Reading a nanobody interface on ribonuclease VapC

The target, ribonuclease VapC: MGEGFLIDTNILIYYLADAMPEEELPKVEEILRKSFNVSIITKIEFLGWKGHTLEGFEKSKELISFAHVIPLTDEIADIAIELRRKVKVKLPDAVIAATALRHNLTLVTKNVKDFEKIEGLRIYNPFEKVDKRC

The starting nanobody: EVQLQASGGGLVQPGGSLRLSCAASGISIENNYMSWYRQAPGKQREVVATIMSGDLTLYQDSVEGRFTISRDMAKNTVYLQMNSLKPEDTAVYFCNAFERRGQFKSYWGQGTQVTVSS

The site is mostly helical. The target offers hydrophobic Tyr15, Leu16, Leu32 and Phe66 alongside charged Asp18, Glu29, Lys59 and Glu62, and the binder meets them with all three CDR loops and some framework. Numbering is sequential along each chain, with no antibody scheme. All structures and outcomes here are computed, and none has been checked by experiment. Each mutant is built on, and compared with, the best so far, called the working design. Swaps are always in the binder.

What does alanine in place of Gly54 do?

Prediction: The mutant ranks better and becomes the working design. Gly54 grazes target Glu29, while alanine has no steady contact. Nearby, Met52 gains target Leu63, Leu56 gains target Tyr15, and the Asp55 backbone hydrogen-bonds to target Arg33. Alanine may help indirectly by restricting the flexibility of CDR2.

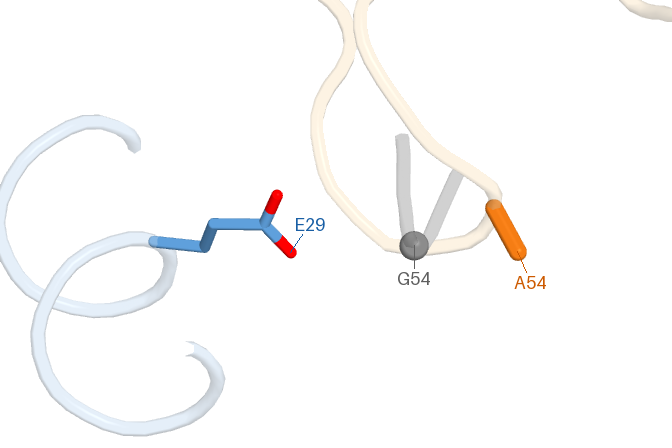
Alanine (orange) in place of Gly54 (gray), near target Glu29 (blue). Throughout, dashed lines are the polar contacts of just the one model drawn; the text follows the consensus of the predictions, so the two can differ.

How about methionine in place of Leu58, tryptophan for Arg100, asparagine for Lys105 and phenylalanine for Ser106?

Prediction: The modelled interaction gets far weaker. Met58 and Phe106 touch more of the target, but Trp100 cannot keep arginine's salt bridge to target Asp18, and Arg101 loses its bridge too. Extra packing apparently fails to make up for the lost charge pairs.

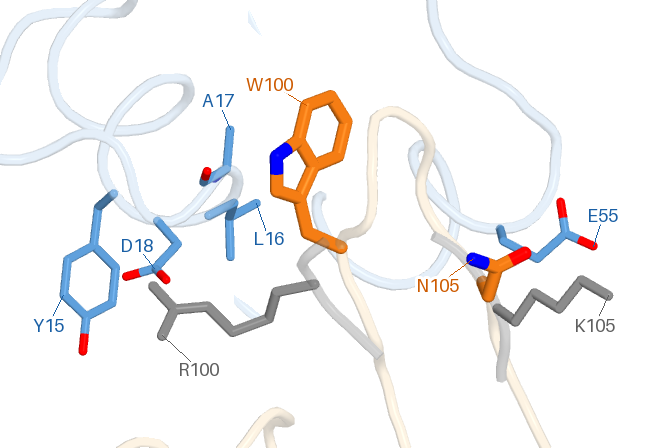
Trp100 and Asn105 with target Tyr15, Leu16, Ala17, Asp18 and Glu55.

What follows from phenylalanine in place of Tyr33, glutamate for Thr50, valine for Phe98 and lysine for Ser106?

Prediction: This mutant is far inferior by the score, with no reliable pose. Phe33 lacks the hydroxyl for bonding to the target's Tyr15 backbone, and Glu50 puts an acid where threonine bonded to target Glu62. Either could contribute, as could shrinking Phe98.

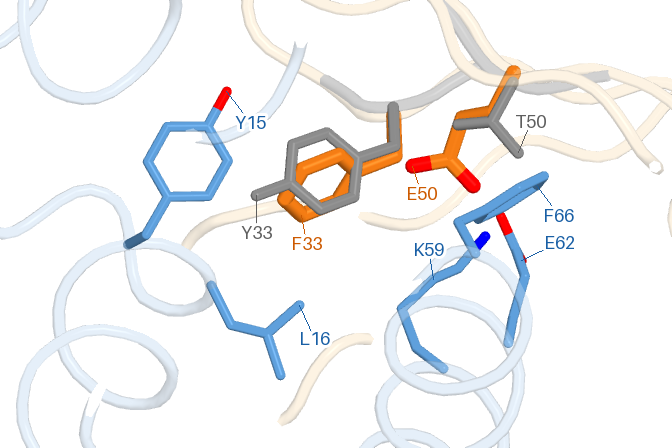
Glu50 and Phe33, overlaid on the earlier pose, with target Tyr15, Lys59 and Glu62.

And histidine in place of Tyr33, lysine for Arg101, isoleucine for Lys105 and asparagine for Ser106?

Prediction: The set is expected to reduce affinity. Lys101 keeps the bridge to target Asp18, but the smaller His33 no longer reaches target Leu16. Ser35 and Thr50 also lose hydrogen bonds to target Lys59 and Glu62, respectively, suggesting a looser fit.

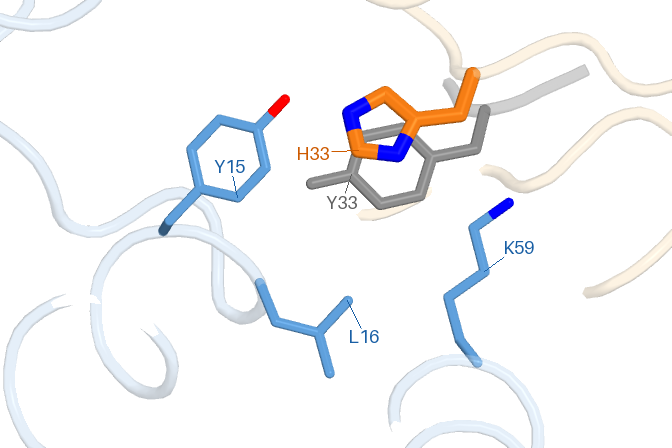
Histidine in place of Tyr33, with target Tyr15, Leu16 and Lys59.

What happens with methionine in place of Tyr33, glutamate for Leu56, glutamine for Phe98 and tyrosine for Arg100?

Prediction: The mutant ranks far worse, and its placement is uncertain. The swaps remove two packing rings and the charge facing target Asp18, and put an acid near target Glu29. No single cause can be separated out.

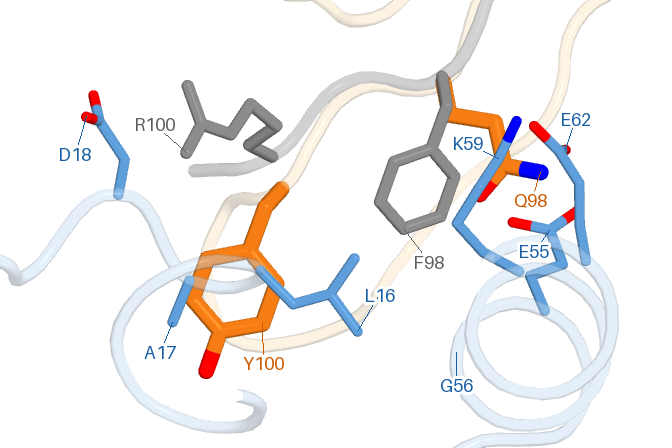
Tyr100 and Gln98, overlaid on the earlier pose, with target Leu16, Asp18 and Lys59.

What about threonine in place of Ser53 and glutamine in place of Arg100?

Prediction: The pair is predicted to be very harmful. Thr53 keeps the hydrogen bond to target Glu29, and Gln100 keeps the one to the target's Tyr15 backbone. Neutral glutamine cannot form a salt bridge with target Asp18, however, which is a likely cost. Met52 and Leu56 also lose some packing.

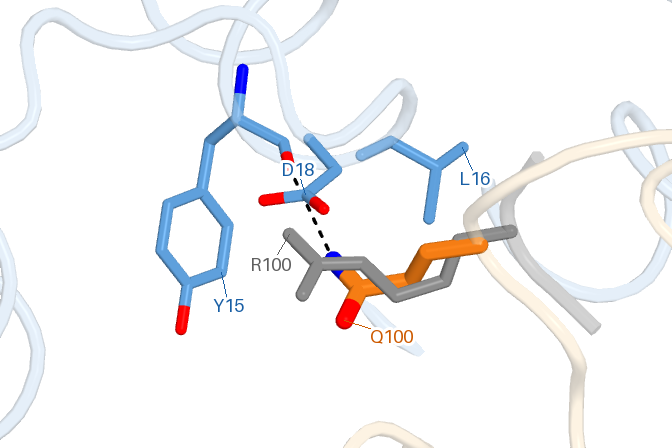
Glutamine in place of Arg100, with target Tyr15, Leu16 and Asp18.

Where do glutamine in place of Leu56, tyrosine for Leu58, proline for Phe98 and valine for Arg100 lead?

Prediction: They rank far worse, and no dependable complex emerges. Valine cannot pair with target Asp18, while proline lacks the aromatic ring that lay against target Leu16 and Lys59. The leucine swaps may add to the damage.

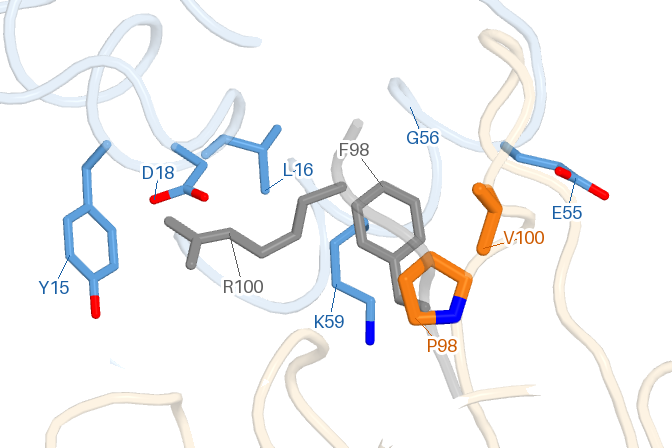
Val100 and Pro98, overlaid on the earlier pose, with target Leu16, Asp18 and Lys59.

What does tyrosine in place of both Met52 and Ser53 do?

Prediction: The modelled interaction gets stronger, and both swaps enter the working design. Met52 touched only target Leu63, whereas Tyr52 lies against the target's Tyr15, Leu16, Leu63 and Phe66 and hydrogen-bonds to its Glu62. A ring with a polar tip seems well suited to this hydrophobic patch edged by an acid. Tyr53 trades the bond to target Glu29 for a backbone bond to target Tyr15 and packing against target Asp18 and Leu25, so it may share the credit.

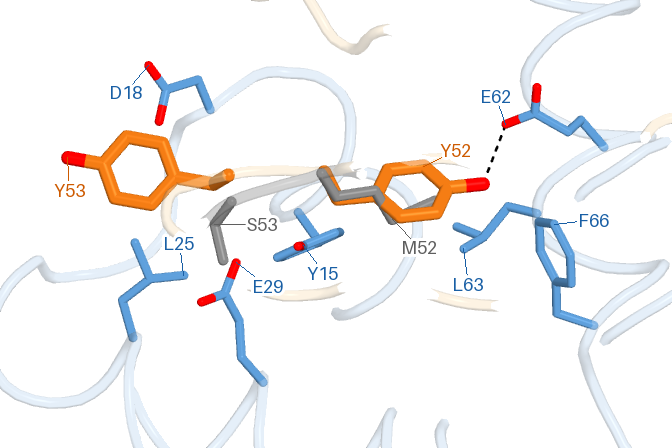
Tyrosines in place of Met52 and Ser53, with target Tyr15, Leu25, Glu62, Leu63 and Phe66.

How does tryptophan in place of Tyr33 compare?

Prediction: The swap is predicted to be harmless but no real help, so tyrosine stays. Trp33 rests against target Tyr15 and Leu16 without tyrosine's hydrogen bonds to their backbone. New bonds elsewhere, including Asn96 to target Lys59, may compensate.

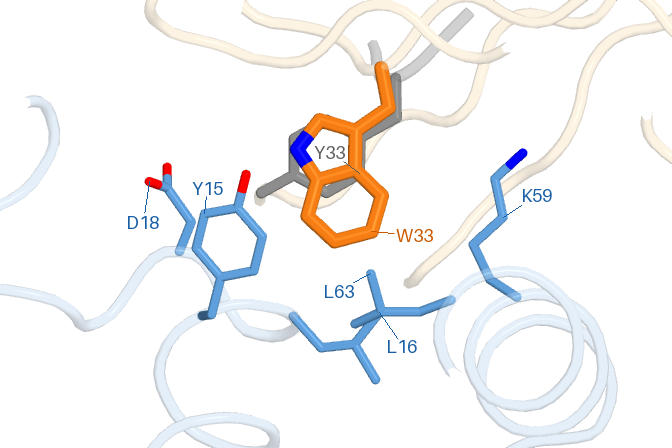
Tryptophan in place of Tyr33, with target Tyr15, Leu16 and Lys59.

What comes of asparagine in place of Tyr53, glycine for Asp55, proline for Phe104 and arginine for Ser106?

Prediction: This mutant is superior by the score and becomes the working design. Asn53 hydrogen-bonds to the target's Tyr15 backbone, and Gly55 only brushes target Glu29. Position 104 moves from target Ala17 to target Glu55 and Gly56, and Arg106 forms a new salt bridge with target Glu58. Adding a base and removing an acid plausibly suits this acidic surface, though no swap is tested alone.

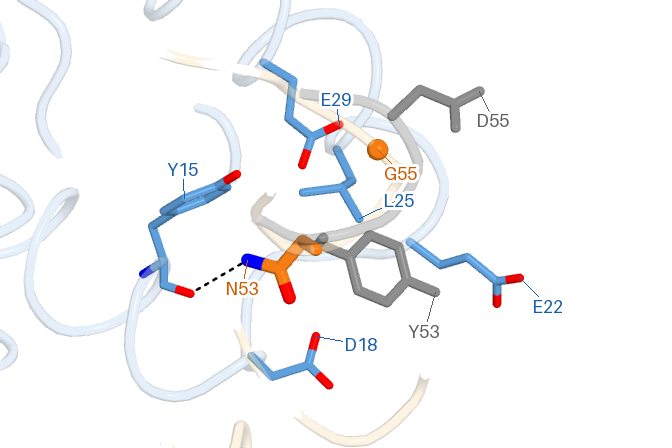
Asn53 and Gly55 with target Tyr15, Asp18 and Glu29.

What about histidine in place of Thr50, phenylalanine for Leu56, aspartate for Thr57 and lysine for Tyr59?

Prediction: A far worse ranking follows, without a trustworthy pose. Thr50 fitted against target Glu62 and Phe66, and Leu56 against target Glu29, Leu32 and Arg33. Bulkier rings may crowd those spots, while the other two positions made only glancing contact.

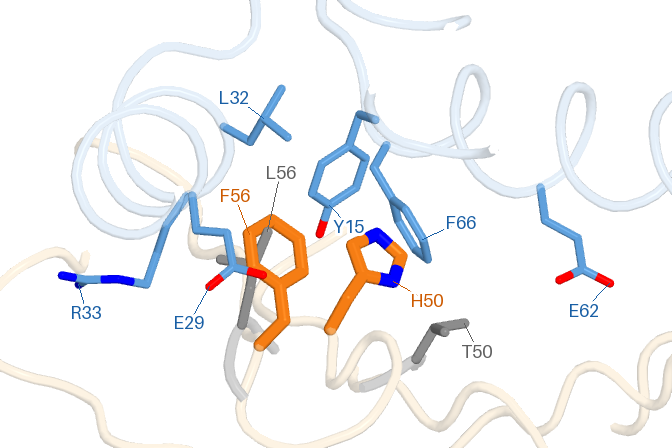
Phe56 and His50 with target Leu32, Arg33, Glu62 and Phe66.

How do tyrosine in place of Leu58 and glutamine in place of Arg100 fare?

Prediction: They are expected to reduce affinity greatly, and the model cannot place the binder with confidence. Glutamine again removes a charge facing target Asp18, and tyrosine may fit poorly where leucine met target Phe36 and Phe66.

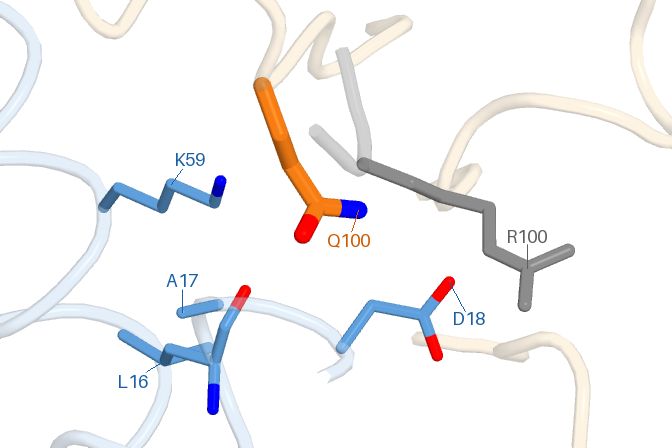
Gln100, overlaid on the earlier pose, with target Asp18 and Lys59.

What results from valine in place of both Gly55 and Leu58, isoleucine for Phe98 and leucine for Pro104?

Prediction: The mutant is far inferior by the score, with no settled pose. Shorter Val58 may fall short of target Phe36 and Phe66, and Ile98 lacks the flat ring that spanned target Glu58, Lys59 and Glu62. Replacing glycine and proline could also reshape the loops.

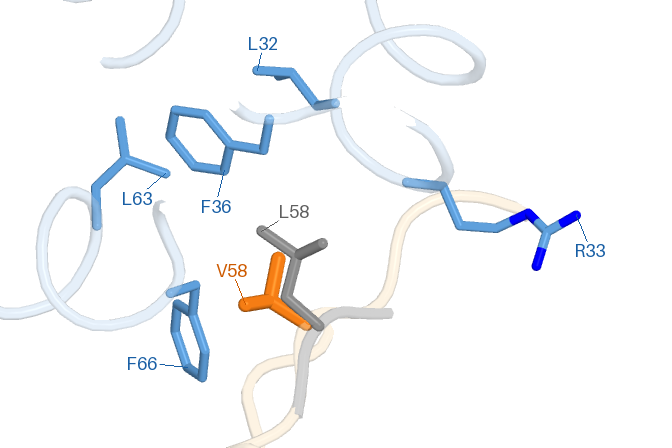
Val58, overlaid on the earlier pose, with target Phe36 and Phe66.

And glutamate in place of Ala54 with asparagine in place of Phe98?

Prediction: The modelled interaction gets much weaker, and the binder shifts. Asn98 gives up the ring's packing and only grazes target Asp18. Ala54 had bonded through its backbone to target Glu29, whereas Glu54 ends up against target Trp49. Lost packing and repulsion between acids are both plausible causes.

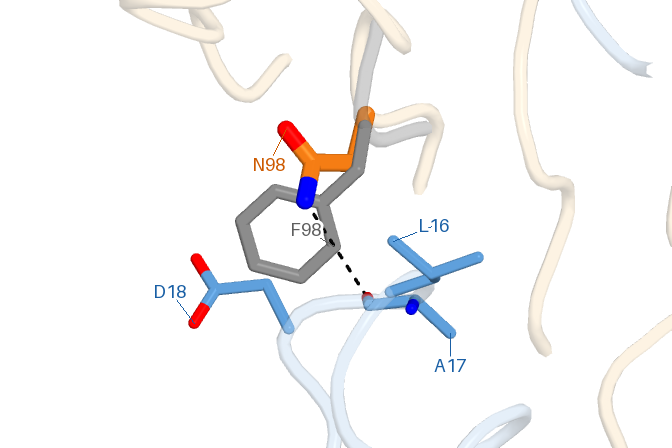
Asparagine in place of Phe98, with the old binder overlaid on the new pose, near target Leu16, Ala17 and Asp18.

What does valine in place of Tyr52 do?

Prediction: This lone swap is predicted to be very harmful and leaves no credible pose. Valine is hydrophobic, but probably too short to span the patch from target Tyr15 to Phe66, and it has no hydroxyl for target Glu62.

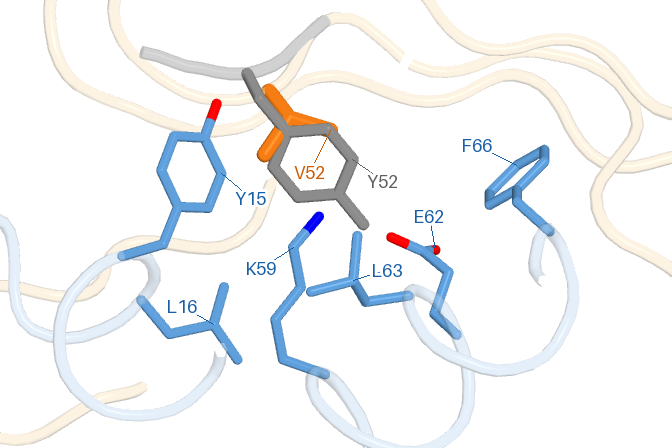
Val52 with target Tyr15, Leu16, Glu62, Leu63 and Phe66.

The best design overall carries Tyr52, Asn53, Ala54, Gly55, Pro104 and Arg106. It ranks far better than the start, with a confidently modelled interface.

Its sequence: EVQLQASGGGLVQPGGSLRLSCAASGISIENNYMSWYRQAPGKQREVVATIYNAGLTLYQDSVEGRFTISRDMAKNTVYLQMNSLKPEDTAVYFCNAFERRGQPKRYWGQGTQVTVSS

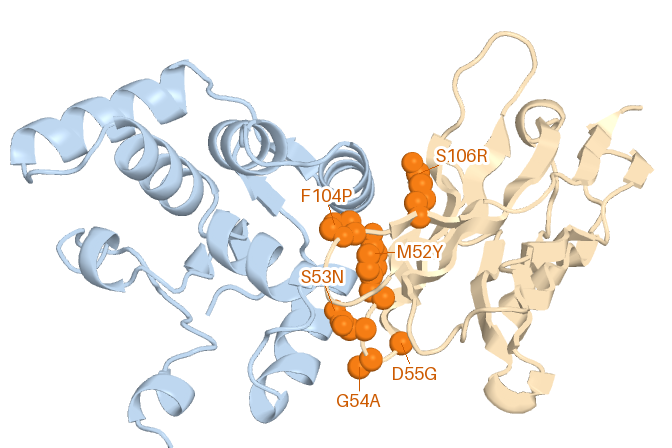
The final complex, with the target pale blue, the binder pale orange and changed side chains as orange spheres.

What does this target want from a binder? The predictions favor tyrosine at binder position 52, covering the target's hydrophobic patch and bonding to its Glu62, with alanine over glycine at 54 and tyrosine or tryptophan at 33. They favor small polar side chains such as Ser35 and Thr50 around target Glu62, and arginines at 100, 101 and 106 facing target Asp18 and Glu58.

They also favor keeping Leu56, Leu58 and Phe98 for packing. Every mutant replacing one of these, or Arg100, ranks far worse, although always with other swaps present. The changes they argue against are shrinking Tyr52 and, more tentatively, removing the positive charge at 100 or adding acids near target Glu29 and Glu62.